A minibinder against a bacterial putative restriction endonuclease domain

A binder that grips protein loops has to cover exposed hydrophobic side chains while accommodating the backbone groups and charges between them, which give up water on binding. That is the problem posed by this largely loop-built site on a putative restriction endonuclease domain-containing protein from bacteria. All structures and binding effects here are model predictions, and experiments might show otherwise.

Target sequence: MTTVLEKSVFTYEDIGHLPSDPWYEIVDGERRDMTPTGFRHGKLENIFGEILRRNLKDKGYVATGEVGIIIRRSPLTLRAADVVYVSKKTSPIEPIGMLEIAPDLIIEIVSEDNTQWEINEKVKDYLSMGVQRIIWVDPFSETITVFQHGRKEAIYLSFDEEFELIDGIMIRLKELL

Starting binder, 73 residues: FDGLNLDEAIAVLRGFTRTARFQRLSGYQRKLARDIIAYYDREGAAFDAVATEYLRQFVVRYLNDAEEALANQ

Structure prediction before any mutation:
């Protein structure tokens, strides 16, 4: 076995050189490993992706499944987002590689391992790069929190309430589950 | 690279991917170059002027990033 000096702070040039397992994020240069999510988490991703694609396929691009987003290169912060929408006004071509531009919408689905502190950190990172709308979905408490760029208050909702995803698309999660 | 049109920028990128210097880039940077070329080959003929200029700028940015990465080695 050959011993290799481990880095404690990772940079943009390190992406693609790290061990691939487990999947990871990087926050201010520090790697944070992720665990696989459960079936309900994936079901929610599929529901959101299908609705967004059905309504917005001519207006932009939708991706799901730990979409890589480089918030900033120094110190490196790389997040994995569950559901991402990028309008053609934001990117007139389909995005190539990990995103270094702010998506129009991010939807994040709470997993068992998420703490409130971690959620707050991700929201701050997304807002700092200019993401316009962030929807945080908690399937355990059956609640939704909506963050809008430029507003200090978040909107807090239950799965029973109708709300706007984006661009006038109204949904009620209770009806879709 | 700012003076290149899209076709010229892609030609530079293709040539770069064949060099030994390219092999010193990270795995992500190498994959990104290949993905850009594949996207151009698949979709480039259908681009309007806005998409063309956007991809041109993206390729130029990639080339500048690659040169900076190699210079820092």
């Amino acid at each position: 076995m050959t011993t290799v000096l481990e880095k404690s702070v990772f940079t943009y040039e390190d992406i693609g050189h790290l061990p691939s397992d487990p999947w990871y994020e990087i926050v201010d240069g520090e790697r944070r490993d992720m665990t696989p999510t459960g079936f309900r988490h994936g079901k929610l991703e599929n529901i959101f992706g299908e609705i967004l694609r059905r309504n917005l396929k001519d207006k932009g691009y939708v991706a799901t499944g730990e979409v890589g987003i480089i918030i900033r290169r120094s110190p490196l912060t790389l997040r994995a987002a569950d559901v991402v929408y990028v309008s053609k006004k934001t990117s007139p071509i389909e995005p190539i590689g990990m995103l270094e531009i702010a998506p129009d919408l991010i939807i994040e689905i709470v997993s068992e391992d998420n703490t409130q502190w971690e959620i707050n950190e991700k929201v701050k990172d997304y807002l700092s790069m200019g993401v316009q709308r962030i929807i945080w979905v908690d399937p355990f408490s059956e609640t939704i929190t909506v963050f809008q760029h430029g507003r200090k208050e978040a909107i807090y909702l239950s799965f029973d309430e109708e709300f706007e995803l984006i661009d006038g698309i109204m949904i009620r999660l209770k009806e879709l589950l | 690279f700012d003076g290149l049109n899209l076709d010229e920028a892609i030609a530079v990128l293709r040539g770069f991917t064949r060099t030994a210097r390219f092999q010193r880039l990270s795995g992500y940077q190498r994959k990104l170059a290949r993905d850009i070329i594949a996207y151009y080959d698949r979709e480039g003929a259908a681009f309007d002027a806005v998409a063309t200029e956007y991809l041109r700028q993206f390729v130029v940015r990639y080339l500048n990033d690659a040169e900076e990465a190699l210079a820092n080695q």

The starting binder, which is the first baseline, uses mainly its third and fourth helices. These meet target Y12, I15 and H17 in one region and the loop from S91 to M98 in another, while binder D65 forms a salt bridge with target R73.

With Q29L+D35E+Y39V, all in helix 3, computed binding goes down sharply. In the baseline, Q29 rests on target Y12, D35 grazes I96, and Y39 covers I93, E94 and I96 while hydrogen bonding to the E94 backbone. Valine has neither the reach nor the hydroxyl of tyrosine, but the variant has no reliable pose, and the three effects cannot be separated.

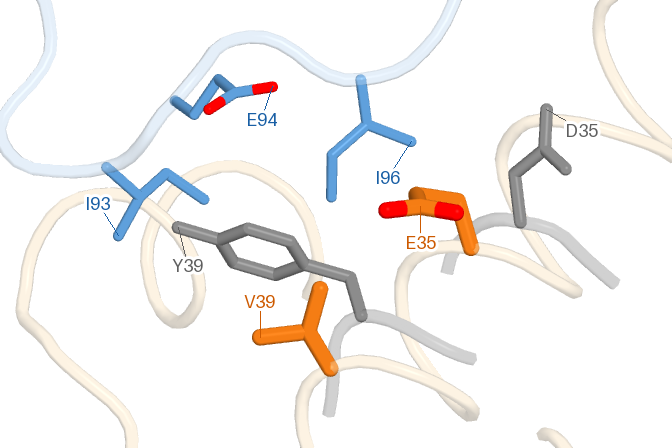
Y39V and D35E overlaid on the baseline pose near target I93, E94 and I96, with old side chains gray, new ones orange and target residues blue. Only one of the repeated predictions is pictured each time, with dashes for its possible hydrogen bonds; only those that persist from model to model count as bonds in the text.

Y28K+A51L+L55F is far less likely to bind, by the model, which finds no convincing placement. Binder Y28 ordinarily lies against target Y12, I15 and M98 and hydrogen bonds to the M98 backbone. Lysine trades that broad ring for a flexible, charged chain. The other edits add bulk to helix 4, where A51 skims target P92 and I93, and L55 contacts I93. Either lost packing or crowding could be responsible.

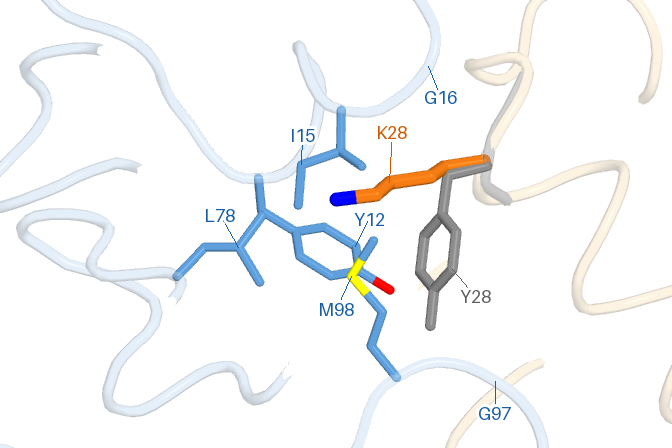
Y28K overlaid on the baseline pose near target Y12, I15 and M98.

Y54M alone is computed to be strongly unfavorable, leaving the binding mode unresolved. The tyrosine, in helix 4, spans target S91, P92 and I93. Methionine is also hydrophobic, so the result suggests that shape matters: a flat, rigid ring can lie against a proline in a way that a narrow chain cannot.

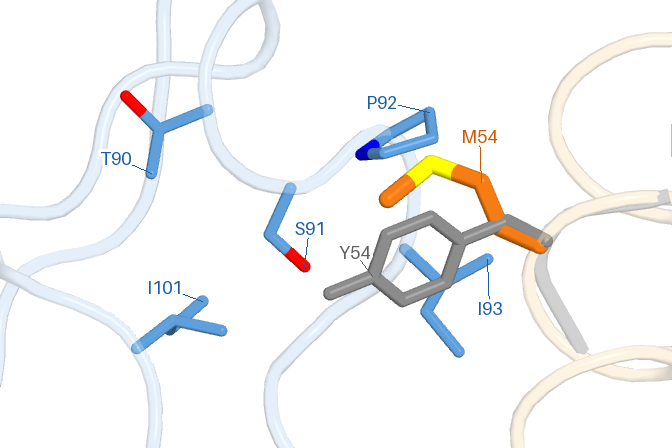
Y54M overlaid on the baseline pose beside target S91, P92 and I93.

For L32Q, the predicted effect is strongly negative. The leucine in helix 3 sits against target I96, whereas glutamine loses that contact and only brushes Y12. An amide is probably a poor partner for isoleucine, which offers no side-chain hydrogen bonds to repay the loss of water.

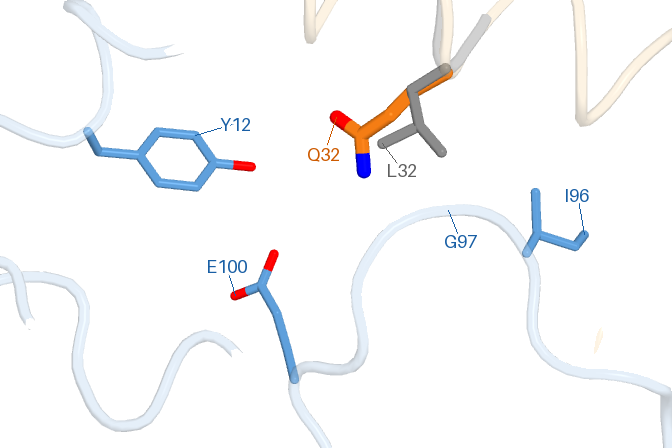
L32Q with target Y12, I96, G97 and E100.

T19S+Q29R+R61K is superior by the score and becomes the baseline. R29 keeps the contact with target Y12 and adds packing and a salt bridge with E13. Nearby, binder S26 now touches E13, and the backbones of binder G27 and Y28 hydrogen bond to target H17 and I15, respectively. Position 19 has no lasting target contact before or after. Both R29 and K61 lie near the like charge of target R73, a possible cost. The E13 salt bridge is a plausible source of the gain, though this design alone cannot establish it.

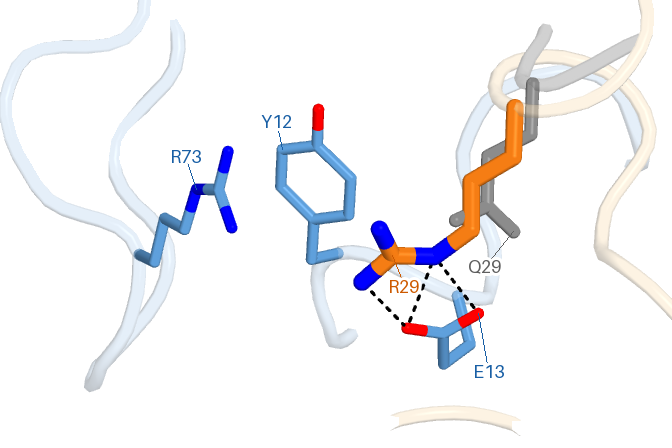
Q29R with target Y12, E13 and R73.

R29Q, which restores glutamine while retaining S19 and K61, makes computed binding go down. Q29 contacts only target Y12. The salt bridge disappears, S26 shifts from E13 back to H17, and the new hydrogen bonds of G27 and Y28 are lost. This isolates a contribution from arginine, which seems to help seat the start of helix 3 against the target.

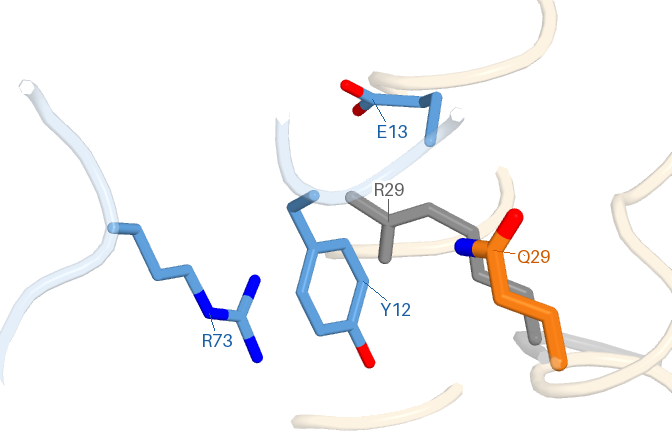
R29Q with target Y12, E13 and R73.

S26P+G27Y+Y39F is far inferior by the score, and no dependable pose emerges. Binder S26 and G27, where a loop enters helix 3, contact target E13 and H17 in the baseline. Proline restricts the backbone and tyrosine adds a large ring, either of which could disturb this close approach. Y39F also removes the hydroxyl available to the target E94 backbone, so the cause remains uncertain.

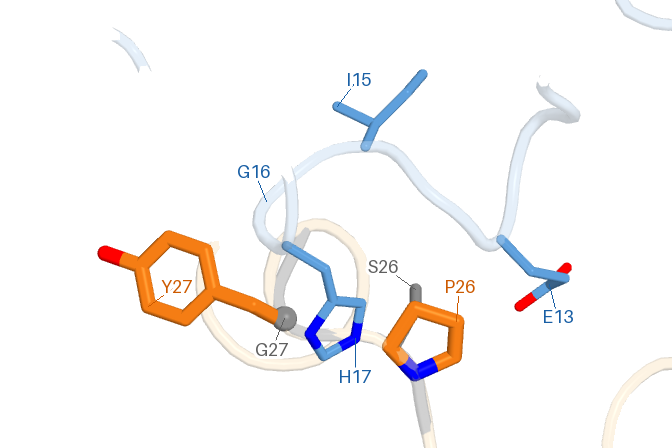
G27Y and S26P overlaid on the baseline pose near target E13, I15, G16 and H17.

With F47L, the binder is more likely to bind, by the model, and the edit is carried into the baseline. Position 47 lies in the loop before helix 4. Phenylalanine presses on target I93, while leucine hardly reaches it. Binder A51 gains packing against P92, but I36 loosens its contact with I96, and Y39 loses its hydrogen bond to E94. The smaller residue may let helix 4 settle closer, although these mixed changes do not clearly explain the gain.

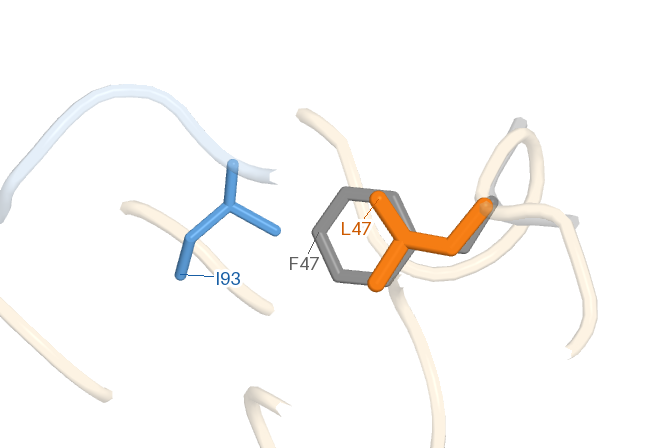
F47L beside target I93.

I36R+Y39F+A69E is computed to be highly unfavorable, with no trustworthy complex. In the baseline, binder I36 lightly touches target I96, Y39 covers I93 and I96, and A69 in helix 4 just reaches E13. Arginine could bring charge to a hydrophobic patch, and glutamate could repel E13. Y39F has now appeared in two poorly scoring combinations, but neither shows its individual effect.

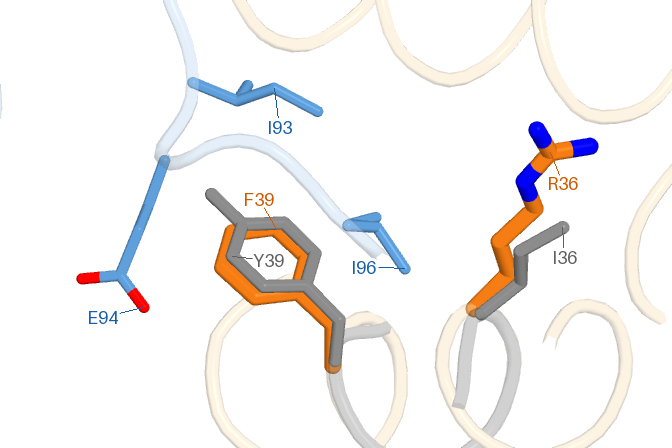
Y39F and I36R overlaid on the baseline pose near target I93, E94 and I96.

The predicted effect of S26N+I36L+F58V is negative. Binder N26 keeps the contact with target E13 and hydrogen bonds to the backbone at Y12 and I15, while L36 packs against I96. However, the shorter V58 in helix 4 gives up the phenylalanine's contact with I96, and the backbone hydrogen bonds of G27 to H17 and Y28 to I15 disappear. The new contacts apparently do not repay the losses, though no single edit can be blamed.

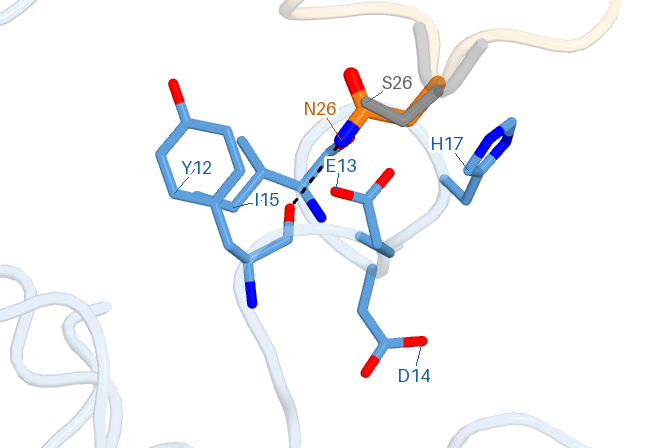
S26N with target Y12, E13, D14, I15 and H17.

Y39I leaves the binder less likely to bind, by the model. Isoleucine retains target I96 but loses I93, and renewed packing of binder I36 on I96 does not make up the difference. Since the baseline already lacks the hydrogen bond to E94, the tyrosine's advantage probably lies in a ring long enough to span both target isoleucines.

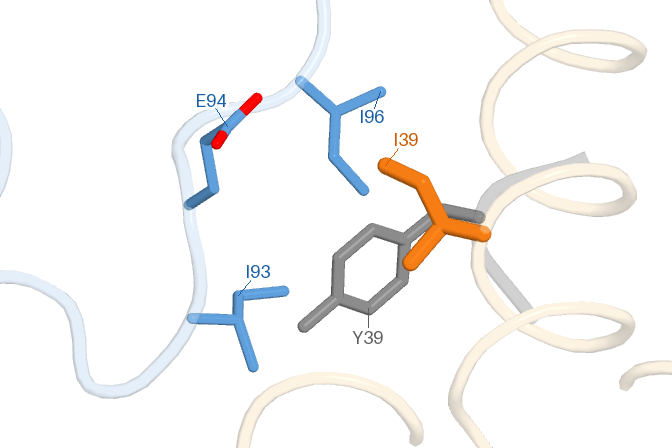
Y39I with target I93, E94 and I96.

Computed binding goes down steeply with A51P, and the model cannot place the binder with confidence. The alanine fits against target P92 from helix 4. Proline lacks a backbone NH and constrains the chain, so it may distort the helix that also presents V50, Y54 and L55, or simply crowd this close contact.

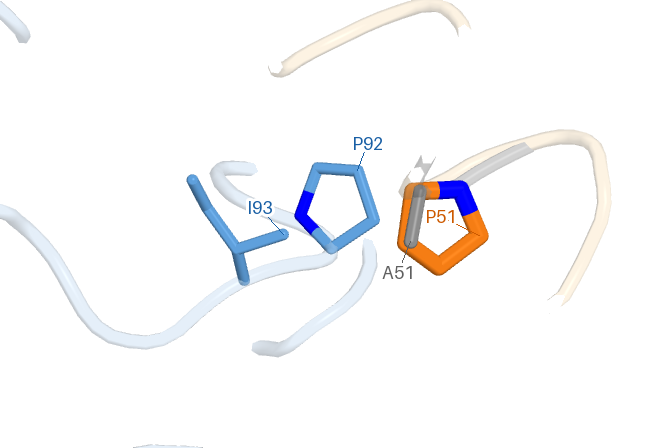
A51P overlaid on the baseline pose beside target P92 and I93.

Y28W+Y54R+F58I is much inferior by the score and yields no settled pose. Three aromatic contacts change together: binder Y28 with target Y12, I15 and M98, Y54 with S91 through I93, and F58 with I96. Tryptophan is larger and lacks the hydroxyl, arginine adds charge, and isoleucine is shorter. The result fits the earlier sensitivity of position 54 without isolating any one edit.

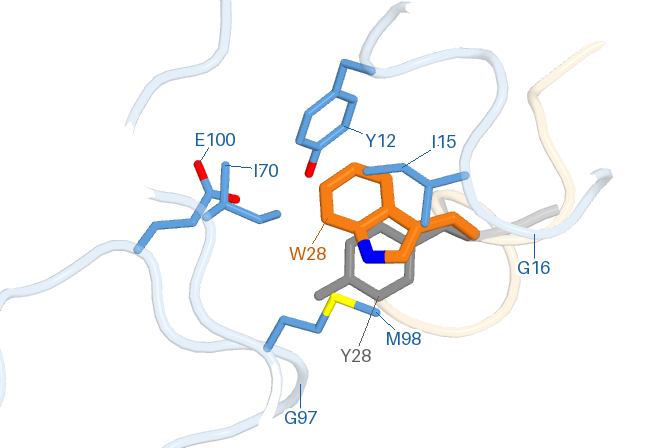
Y28W overlaid on the baseline pose near target Y12, I15, I70 and M98.

R29N is computed to be unfavorable. Asparagine hydrogen bonds to target Y12 and E13, and binder I36 regains I96, but the arginine's packing and salt bridge are gone. As with glutamine, the G27 to H17 and Y28 to I15 hydrogen bonds also vanish. A neutral amide seems unable to replace a long, positive side chain here.

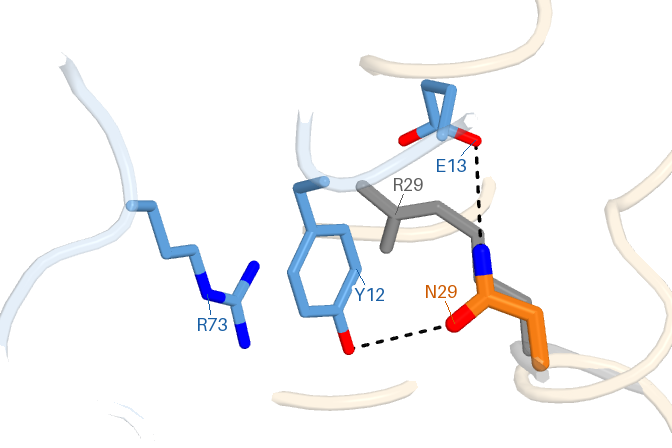
R29N with target Y12, E13 and R73.

For R29E, the predicted effect is negative. Glutamate makes no sustained target contact, S26 leaves E13, and the same two backbone hydrogen bonds are lost. Although a negative charge could in principle suit target R73, the result suggests that pairing with E13 matters more at this position.

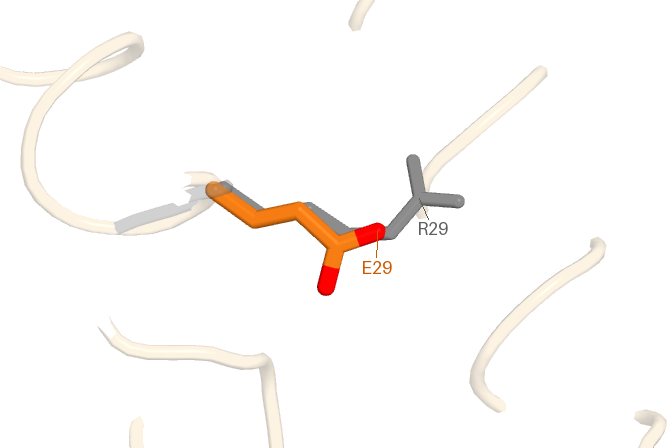
R29E with the baseline binder overlaid on the new pose, where no target residue is near enough to be drawn.

The best design overall carries T19S+Q29R+F47L+R61K. It is far more likely to bind than the starting binder, by the model, and its interface is predicted with confidence.

Final binder: FDGLNLDEAIAVLRGFTRSARFQRLSGYRRKLARDIIAYYDREGAALDAVATEYLRQFVVKYLNDAEEALANQ

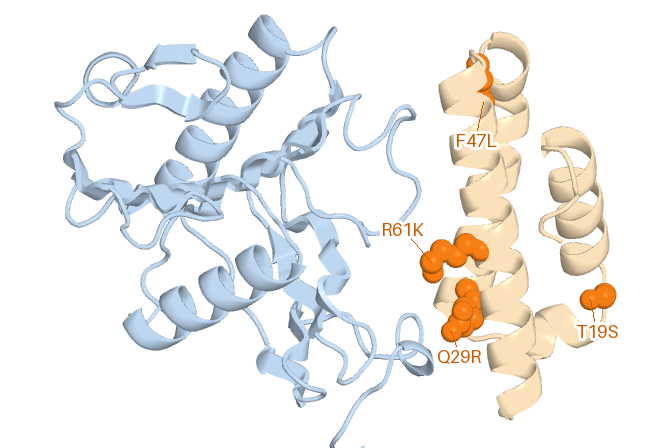
The final complex, with the target pale blue, the binder pale orange and side chains that differ from the start as orange spheres.

The predictions favor a binder that joins broad hydrophobic cover of the target loop to a charge pair at target E13. On the binder, they favor arginine at 29 for E13 and Y12, leucine at 32 for I96, tyrosine at 39 across I93 and I96, and tyrosine at 54 along S91 through I93. Near the target loop, alanine is preferred to proline at 51, and leucine to phenylalanine at 47.

Binder S26, G27, Y28, L55 and F58 also carry the modelled interface and seem worth keeping, though they change only in combinations. V50 and the D65 salt bridge with target R73 are untested, and the separate value of S19 and K61 is unknown. The predictions argue against an amide at 32, an amide or acid at 29, and exchanging the rings at 39 and 54 for aliphatic side chains.